A binder for this site on a Lactobacillus transposase has two kinds of chemistry to satisfy. The target's helices present greasy phenylalanine, isoleucine and methionine side chains, with arginines, lysines and amides close beside them. The binder must cover the former without leaving the latter cut off from both water and a partner.

The target sequence: KAHFQRCLVHVMRNICAKVRVDDRGKIMNEFKQVHQQTNKEEATAVLHDFYTKWGKVYSHVIRSLKDIEPDLLVFYNYPKQIRASIYSTNMIESFNNVIKRKAKPKAEFPK

The starting design, a three-helix minibinder of 65 residues: DNIEKKFQKVAKIIIKVVEENAGKSPEEIMDAILDRTEPEVKGDPEAQGIVFILLFDVMYLFFSQ

Modelled complex:
């Protein structure tokens, strides 16, 4: 069901709205590492380190993430084979290149 | 490969949604992605995981620039 994905979209919007521009790339890249771990236990450890680092500066953002922590780790409920297959090939890189070329929408963009 | 086919199907949907919604806010585009993909991946945990991965990459592209 898409409920947890919609919660994730709201969380990402919240991060961008409340995190300084200079930090957005770093915080997003570090958050992305949470779903790139071998298993849920390692991902939980990475997530908690992430909370400690960013909670010193962005405590309210981190609190909102803690409130939905199970949803942040739901990726590890999906079959492990998708991670091995998708990350071991150029499929994701090809997809990202297409998205970059065809559409770069921006929040509150002048359009 | 079954996973590759599912990836291509999901990716095609997401790319089409992004193109159709060009100029809208990132939130609107991501909601549209979820609306369009949800019925296609219902009952299919592999396809659902693919949506999750690709949505993250789209969010990263929109919000980290």
């Amino acid at each position: 069901k898409a409920h947890f994905q919609r919660c994730l979209v709201h969380v990402m919007r919240n991060i961008c709205a409340k995190v300084r521009v200079d930090d957005r790339g770093k915080i997003m890249n570090e958050f992305k590492q949470v779903h790139q771990q071998t298993n849920k236990e390692e991902a939980t450890a990475v997530l908690h380190d992430f909370y400690t680092k960013w909670g010193k500066v962005y405590s309210h953002v981190i609190r909102s993430l803690k409130d939905i922590e199970p949803d942040l780790l739901v990726f590890y409920n999906y079959p492990k084979q998708i991670r091995a297959s998708i990350y071991s090939t150029n499929m994701i890189e090809s997809f990202n290149n297409v998205i970059k070329r065809k559409a770069k929408p921006k929040a509150e963009f002048p359009k | 490969d079954n996973i590759e086919k599912k990836f291509q199907k999901v990716a095609k949907i997401i790319i089409k949604v992004v193109e159709e919604n060009a100029g809208k806010s990132p939130e609107e585009i991501m909601d549209a992605i979820l609306d369009r993909t949800e019925p296609e991946v219902k009952g299919d945990p592999e396809a659902q995981g693919i949506v999750f991965i690709l949505l993250f990459d789209v969010m990263y592209l929109f919000f980290s620039q």

At the outset, the binder's helix 1 lies against target Met91 and Phe95, helix 2 offers acidic side chains to target Arg6, and helix 3 covers much of the rest. Each mutant is compared with the reference, meaning the best design so far. Nothing here comes from an experiment: the structures and all effects on binding are a model's predictions.

## Mutant 1: positions 57 and 60

Asp57→Asn and Tyr60→Met, both in helix 3, are predicted to improve binding greatly. Asn57 gives up a salt bridge to target Lys32 but keeps the hydrogen bond to target Asn96. Where the tyrosine lay against target Met28 and Asn29, methionine reaches Met12, Met28, Phe31 and Lys32. A flexible chain may fit this largely nonpolar patch better than a rigid ring, though neither change is tested alone. Both enter the reference.

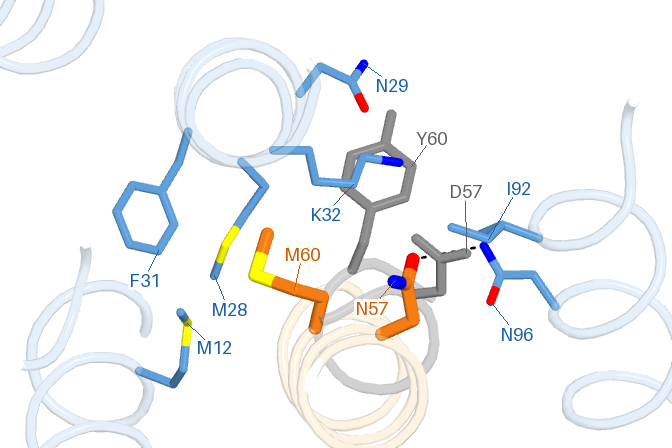
Tyr60→Met and Asp57→Asn near target Met12, Phe31, Lys32 and Asn96, with old side chains gray, new ones orange and target residues blue. These views use one predicted model apiece and draw its polar contacts as dashes; some don't hold up in repeat predictions, and the text doesn't count them.

## Mutant 2: positions 35 and 63

With Asp35→Gln and Phe63→Glu, the design is predicted to bind much more weakly. Position 35 has no lasting contact in either form. Phe63, at the end of helix 3, covers target Val9, Met12, Arg13 and Cys16, whereas glutamate hydrogen-bonds to the backbone of target Gly25 in a shifted pose. Losing that aromatic cover is the likelier cost.

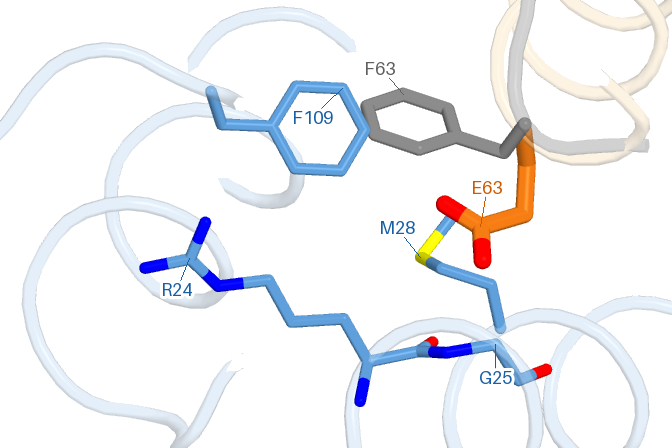
Phe63→Glu near target Arg24, Gly25 and Met28, with the old binder laid onto the new pose.

## Mutant 3: positions 11, 19 and 63

Ala11→Leu, Glu19→Ser and Phe63→Tyr are predicted to impair binding severely. In the reference, binder Ala11 sits against target Phe95 and binder Glu19 pairs with target Lys102. The mutant cannot be placed reliably, so no new contacts explain the result. Crowding by leucine, a lost charge pair and a buried tyrosine hydroxyl are only possibilities.

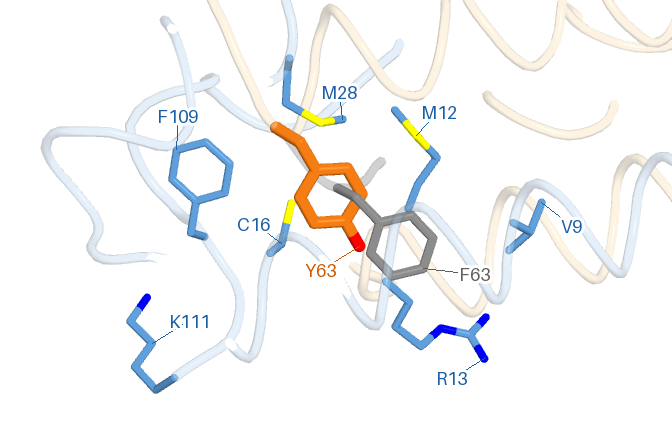
Phe63→Tyr with target Val9, Met12, Arg13 and Cys16.

## Mutant 4: positions 15 and 34

The mutant carrying Ile15→Val and Leu34→Tyr is predicted to bind far more weakly. Local contacts say little about why: valine still meets target Phe95 and Val98, adding Lys102, and tyrosine still meets target Gln5. The binder shifts as a whole, however, and its Phe7 leaves target Phe95.

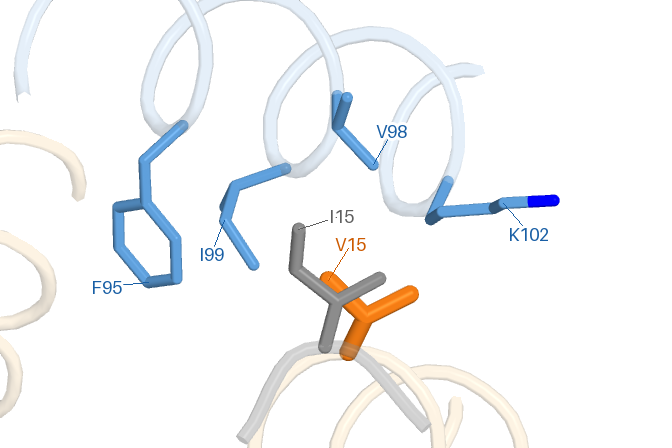
Ile15→Val beside target Phe95, Val98 and Lys102.

## Mutant 5: positions 30, 50 and 58

Together, Met30→Glu, Ile50→Lys and Val58→Ile are predicted to impair binding heavily. Position 30 trades contact with target Gln5 and Val9 for a salt bridge to Arg13. The new lysine hydrogen-bonds to target Ser85, and position 58 keeps its partners. As the pose moves, binder Phe7 loses target Ile86 and Phe95, suggesting that the new polar bonds do not repay the lost hydrophobic contact.

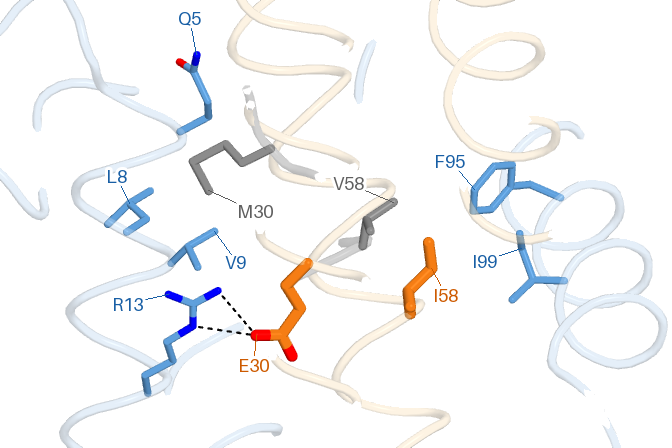
Val58→Ile and Met30→Glu with target Val9, Arg13, Phe95 and Ile99.

## Mutant 6: positions 24 and 50

Lys24→Trp and Ile50→Glu give a design predicted to bind much more weakly. Loop position 24 has no stable partner before or after. Ile50 only grazes target Ile82, while glutamate hydrogen-bonds to the backbone of target Arg83. The binder moves, and the start of helix 1 loses contacts with target Ile82, Ser85 and Met91. Both charges tried at position 50 thus accompany a displaced binder, perhaps because the surroundings are too greasy for either.

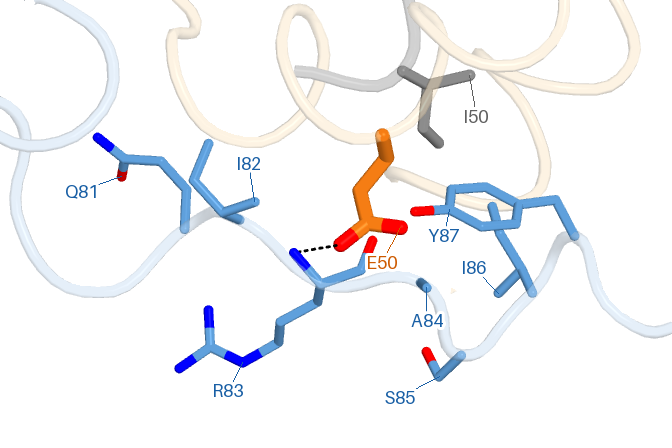
Ile50→Glu among target Ile82, Arg83, Ser85 and Ile86.

## Mutant 7: positions 60 and 62

Met60→Tyr with Phe62→Tyr is predicted to impair binding sharply. In a shifted pose, the restored Tyr60 touches only target Asn29, abandoning the patch that methionine filled. Tyr62 keeps target Phe109 and adds Ala103. Position 60 therefore looks the likelier cause, in line with mutant 1, which remains the reference.

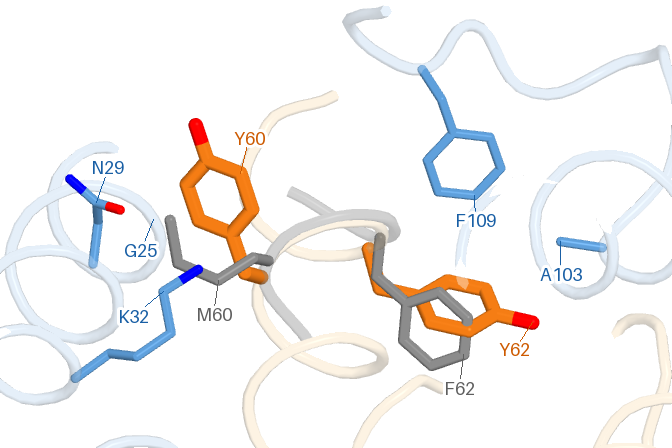
Met60→Tyr and Phe62→Tyr near target Asn29, Ala103 and Phe109, with the old binder laid onto the new pose.

## Mutant 8: positions 52 and 56

After Phe52→Tyr and Phe56→Glu in helix 3, the design is predicted to bind more tightly. Tyr52 keeps the ring's place among target Phe4, His35, Val74, Phe75 and Tyr78, and adds Gln5 and Leu8. Glu56 lies along target Met12 and Lys32 and hydrogen-bonds to His35. An acid can plausibly replace a ring here because a hydrogen-bond partner and a positive charge are both at hand. This becomes the reference.

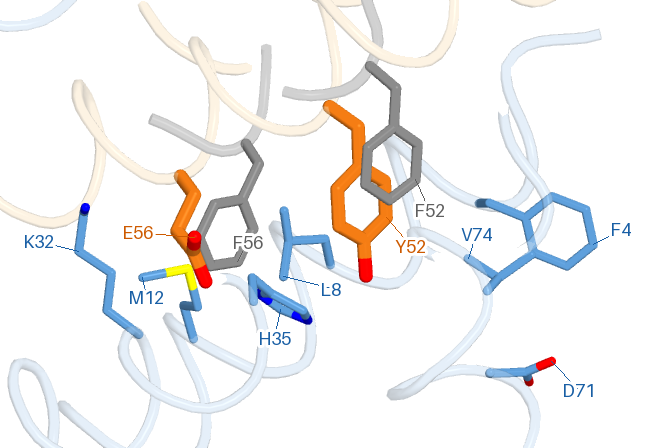
Phe52→Tyr and Phe56→Glu with target Phe4, Leu8, Lys32 and His35.

## Mutant 9: positions 42, 48 and 61

Lys42→Glu, Gln48→Glu and Leu61→Ile are predicted to improve binding. The binder's loop lysine sat near target Lys1, so reversing its charge probably relieves repulsion. Glu48 keeps a backbone hydrogen bond with target Gln5 and gains a hydrogen bond to Tyr78. Ile61 meets target Asn96, Ile99 and Lys100, just as leucine did. All three changes carry forward.

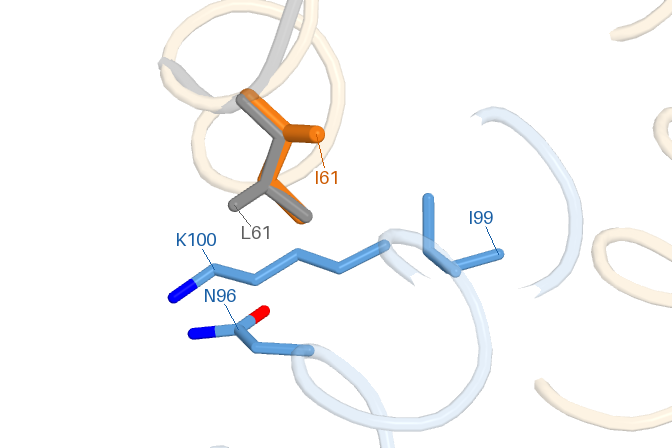
Leu61→Ile against target Asn96, Ile99 and Lys100.

## Mutant 10: positions 42 and 55

With Glu42→Gln and Leu55→Gln, the binder is predicted to bind more weakly. The neutral Gln42 lets go of target Lys1. Leu55 rested on target Gln5 and Val9, which glutamine merely brushes. Lost charge attraction and looser nonpolar contact may both contribute.

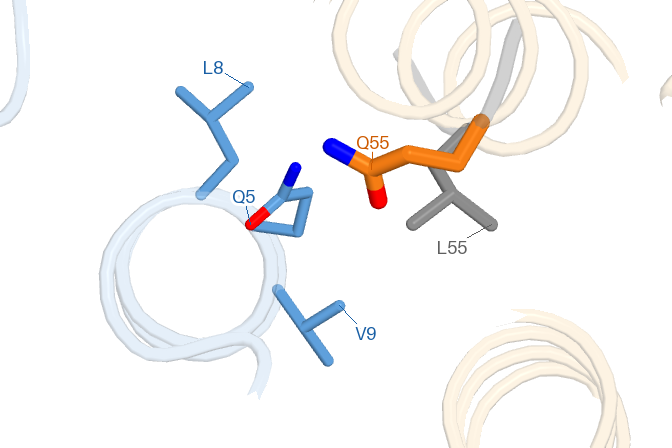
Leu55→Gln near target Gln5, Leu8 and Val9.

## Mutant 11: positions 15, 27, 34 and 49

The combination of Ile15→Ala, Glu27→Asn, Leu34→Gln and Gly49→Val is predicted to improve binding. Glycine hardly reached the target, while valine settles against its Tyr78, Ile82 and Arg83, and generally suits a helix better. Asn27 adds a hydrogen bond to target Arg13 alongside the existing backbone one. These gains may outweigh the losses, as Ala15 retains only target Lys102 and Gln34 only target Val9. The mutant is the new reference.

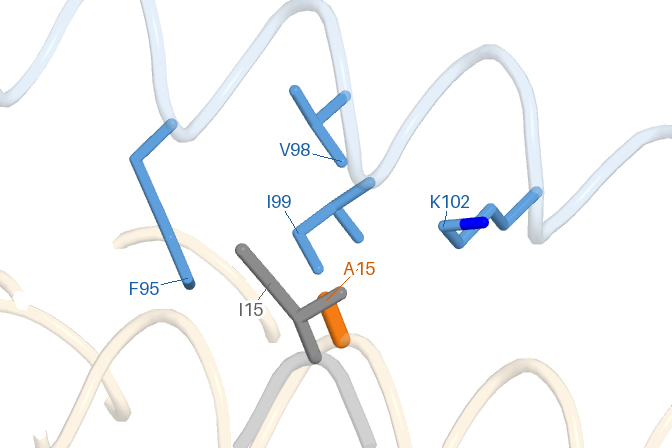
Ile15→Ala with target Phe95, Val98 and Lys102.

## Mutant 12: positions 31, 46 and 53

Asp31→Ala, Glu46→Ser and Ile53→Met are predicted to impair binding greatly. Alanine removes a salt bridge to target Arg13, and binder Asn27 loses its hold on the same arginine. Met53 keeps target Ile86 and Tyr87 but exchanges Phe75 and Ile92 for Arg83, while Ser46 still touches target Ile82. A polar anchor and a hydrophobic one seem to suffer together.

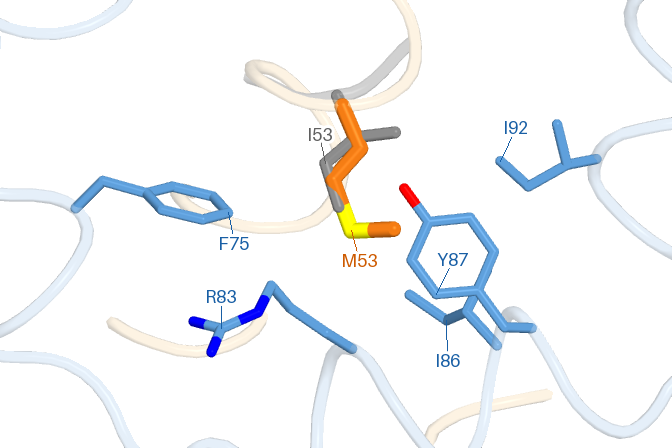
Ile53→Met among target Phe75, Arg83, Ile86, Tyr87 and Ile92.

## Mutant 13: positions 19 and 58

A design with Glu19→Asp and Val58→Tyr is predicted to bind far more weakly. The shorter acid preserves the salt bridge to target Lys102. Tyrosine meets target Ile99 instead of Phe95, and binder Phe7 also loses that phenylalanine. The large ring may disturb the fit there, although the two changes cannot be separated.

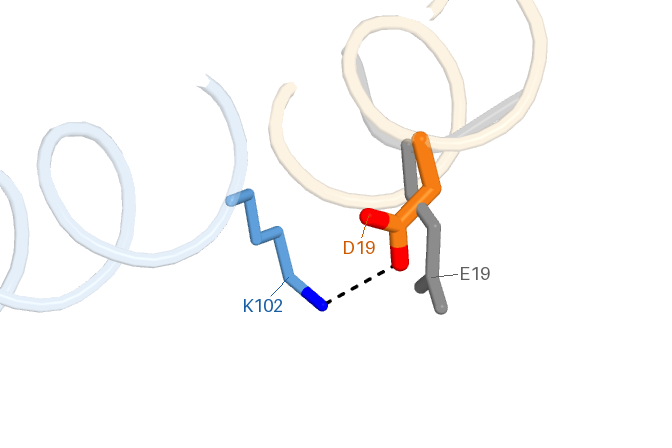
Glu19→Asp beside target Lys102.

## Mutant 14: positions 34, 35 and 57

Gln34→Met, Asp35→Glu and Asn57→Asp are predicted to impair binding. Methionine adds contact with target Arg6, but the longer acid at 35 loses its salt bridge to that residue. Asp57 recovers the original pairing with target Lys32. That apparently does not compensate, perhaps because a charge is costly to strip of water, particularly next to binder Glu56.

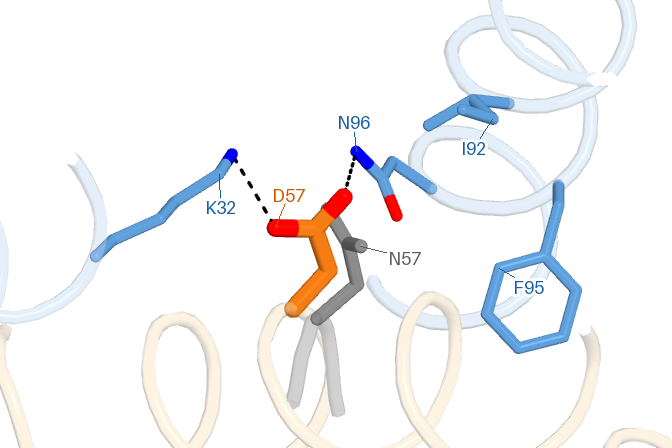
Asn57→Asp with target Lys32, Ile92, Phe95 and Asn96.

## Mutant 15: positions 27, 41, 57 and 61

With Asn27→Glu, Val41→Thr, Asn57→Glu and Ile61→Val, the design is predicted to bind much more weakly. Glu57 forms a salt bridge to target Lys32 and keeps the hydrogen bond to Asn96. Each other change gives something up: position 27 its hydrogen bonds to target Arg13, position 41 its contact with target Ala2, and position 61 its reach to target Asn96. Any of these could matter.

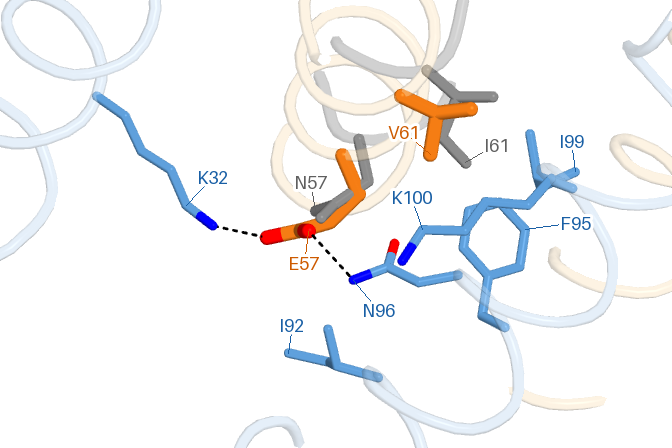
Asn57→Glu and Ile61→Val near target Lys32, Asn96, Ile99 and Lys100.

## Mutant 16: positions 3, 31, 54 and 59

Ile3→His, Asp31→Glu, Leu54→Met and Met59→Ile are predicted to impair binding severely. Histidine keeps target Ile86 but loses Ile82 and Ser85, while Met54 stays on target Phe95. Target Arg13 loses its salt bridge from position 31 and its contact with position 59. As at position 35, the acid's length may matter as well as its charge.

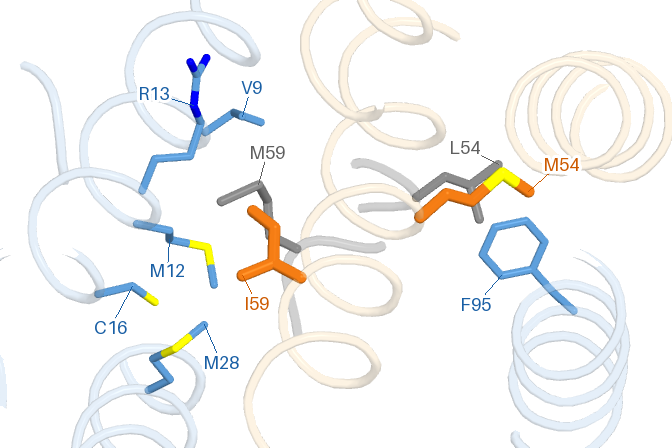
Met59→Ile and Leu54→Met with target Val9, Met12, Arg13 and Phe95.

## Mutant 17: positions 15 and 62

Ala15→Phe and Phe62→Asp yield a mutant predicted to bind far more weakly. The new ring on helix 1 spreads over target Phe95, Val98, Ile99 and Lys102, but Asp62 loses target Ala103 and finds no other partner. Binder Asp35 also parts from target Arg6. The cost could lie in removing one ring or in accommodating the other.

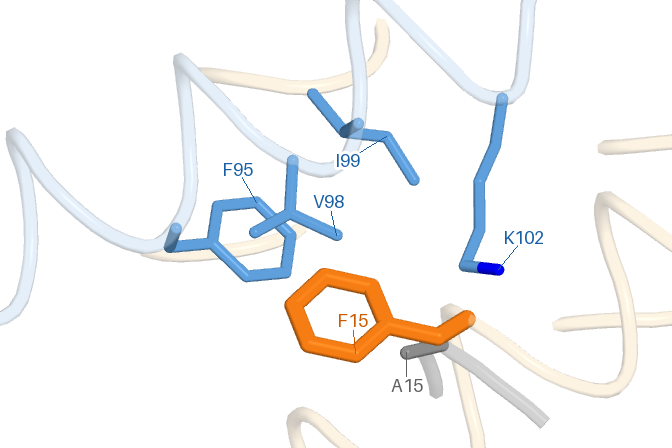
Ala15→Phe against target Phe95, Val98, Ile99 and Lys102.

## Mutant 18: positions 4, 56 and 62

Glu4→Arg, Glu56→Gln and Phe62→Leu are predicted to leave binding essentially unchanged. Arg4 still lies against target Met91, and Leu62 just skims target Ala103. Gln56 preserves the hydrogen bond to target His35, hinting that this bond matters more than the charge, though opposing effects could cancel. The reference stays.

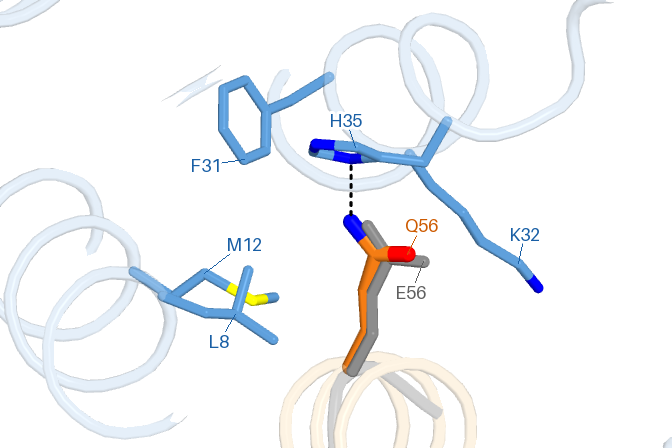
Glu56→Gln with target Leu8, Met12, Lys32 and His35.

## What this target wants

The best design overall is mutant 11, which also carries the changes of mutants 1, 8 and 9. It is predicted to bind far more tightly than the start, with a confidently modelled interface.

Its sequence: DNIEKKFQKVAKIIAKVVEENAGKSPNEIMDAIQDRTEPEVEGDPEAEVIVYILLENVMMIFFSQ

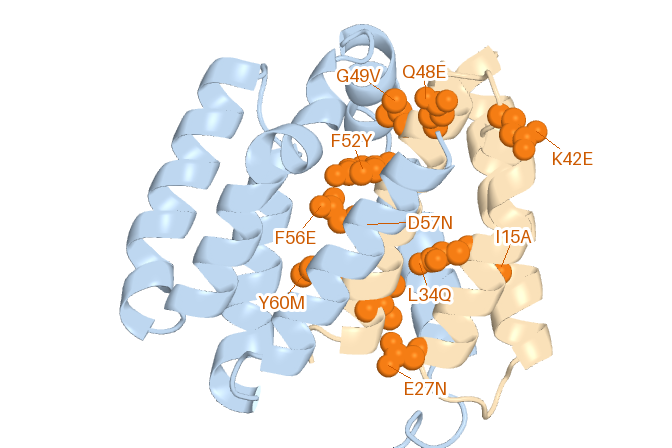
The whole final complex, with the target pale blue, the binder pale orange and side chains that differ from the start as orange spheres.

Every mutant combines changes, so preferences at single positions are inferences. The predictions favor an interface carried mainly by helix 3, with nonpolar side chains that fit closely. Binder Val49, Ile50 and Ile53 cover the patch around target Ile82 and Ile86, and an aromatic ring at 52 meets target Phe4 and Phe75. Further along, binder Leu55 rests on target Val9, a flexible Met60 spans target Met12 and Met28, and binder Phe63 covers target Cys16. From helix 1, Phe7 lies against target Phe95, a contact lost in several of the poorest mutants.

Around this core, the predictions favor well-placed polar groups. Binder Asn27 and Asp31 hold target Arg13, and binder Asp35 and Glu38 pair with target Arg6. Hydrogen bonds link position 48 to target Tyr78, a glutamate or glutamine at 56 to target His35, and a neutral asparagine at 57 to target Lys32 and Asn96.

The changes to avoid, judging by these predictions, are charges at binder positions 30, 50, 57, 62 and 63, tyrosine at 58 or 60, and longer acids at 31 or 35. A new salt bridge is not enough reason to accept a change, since several mutants gain one, lose existing contacts and are predicted to bind more weakly.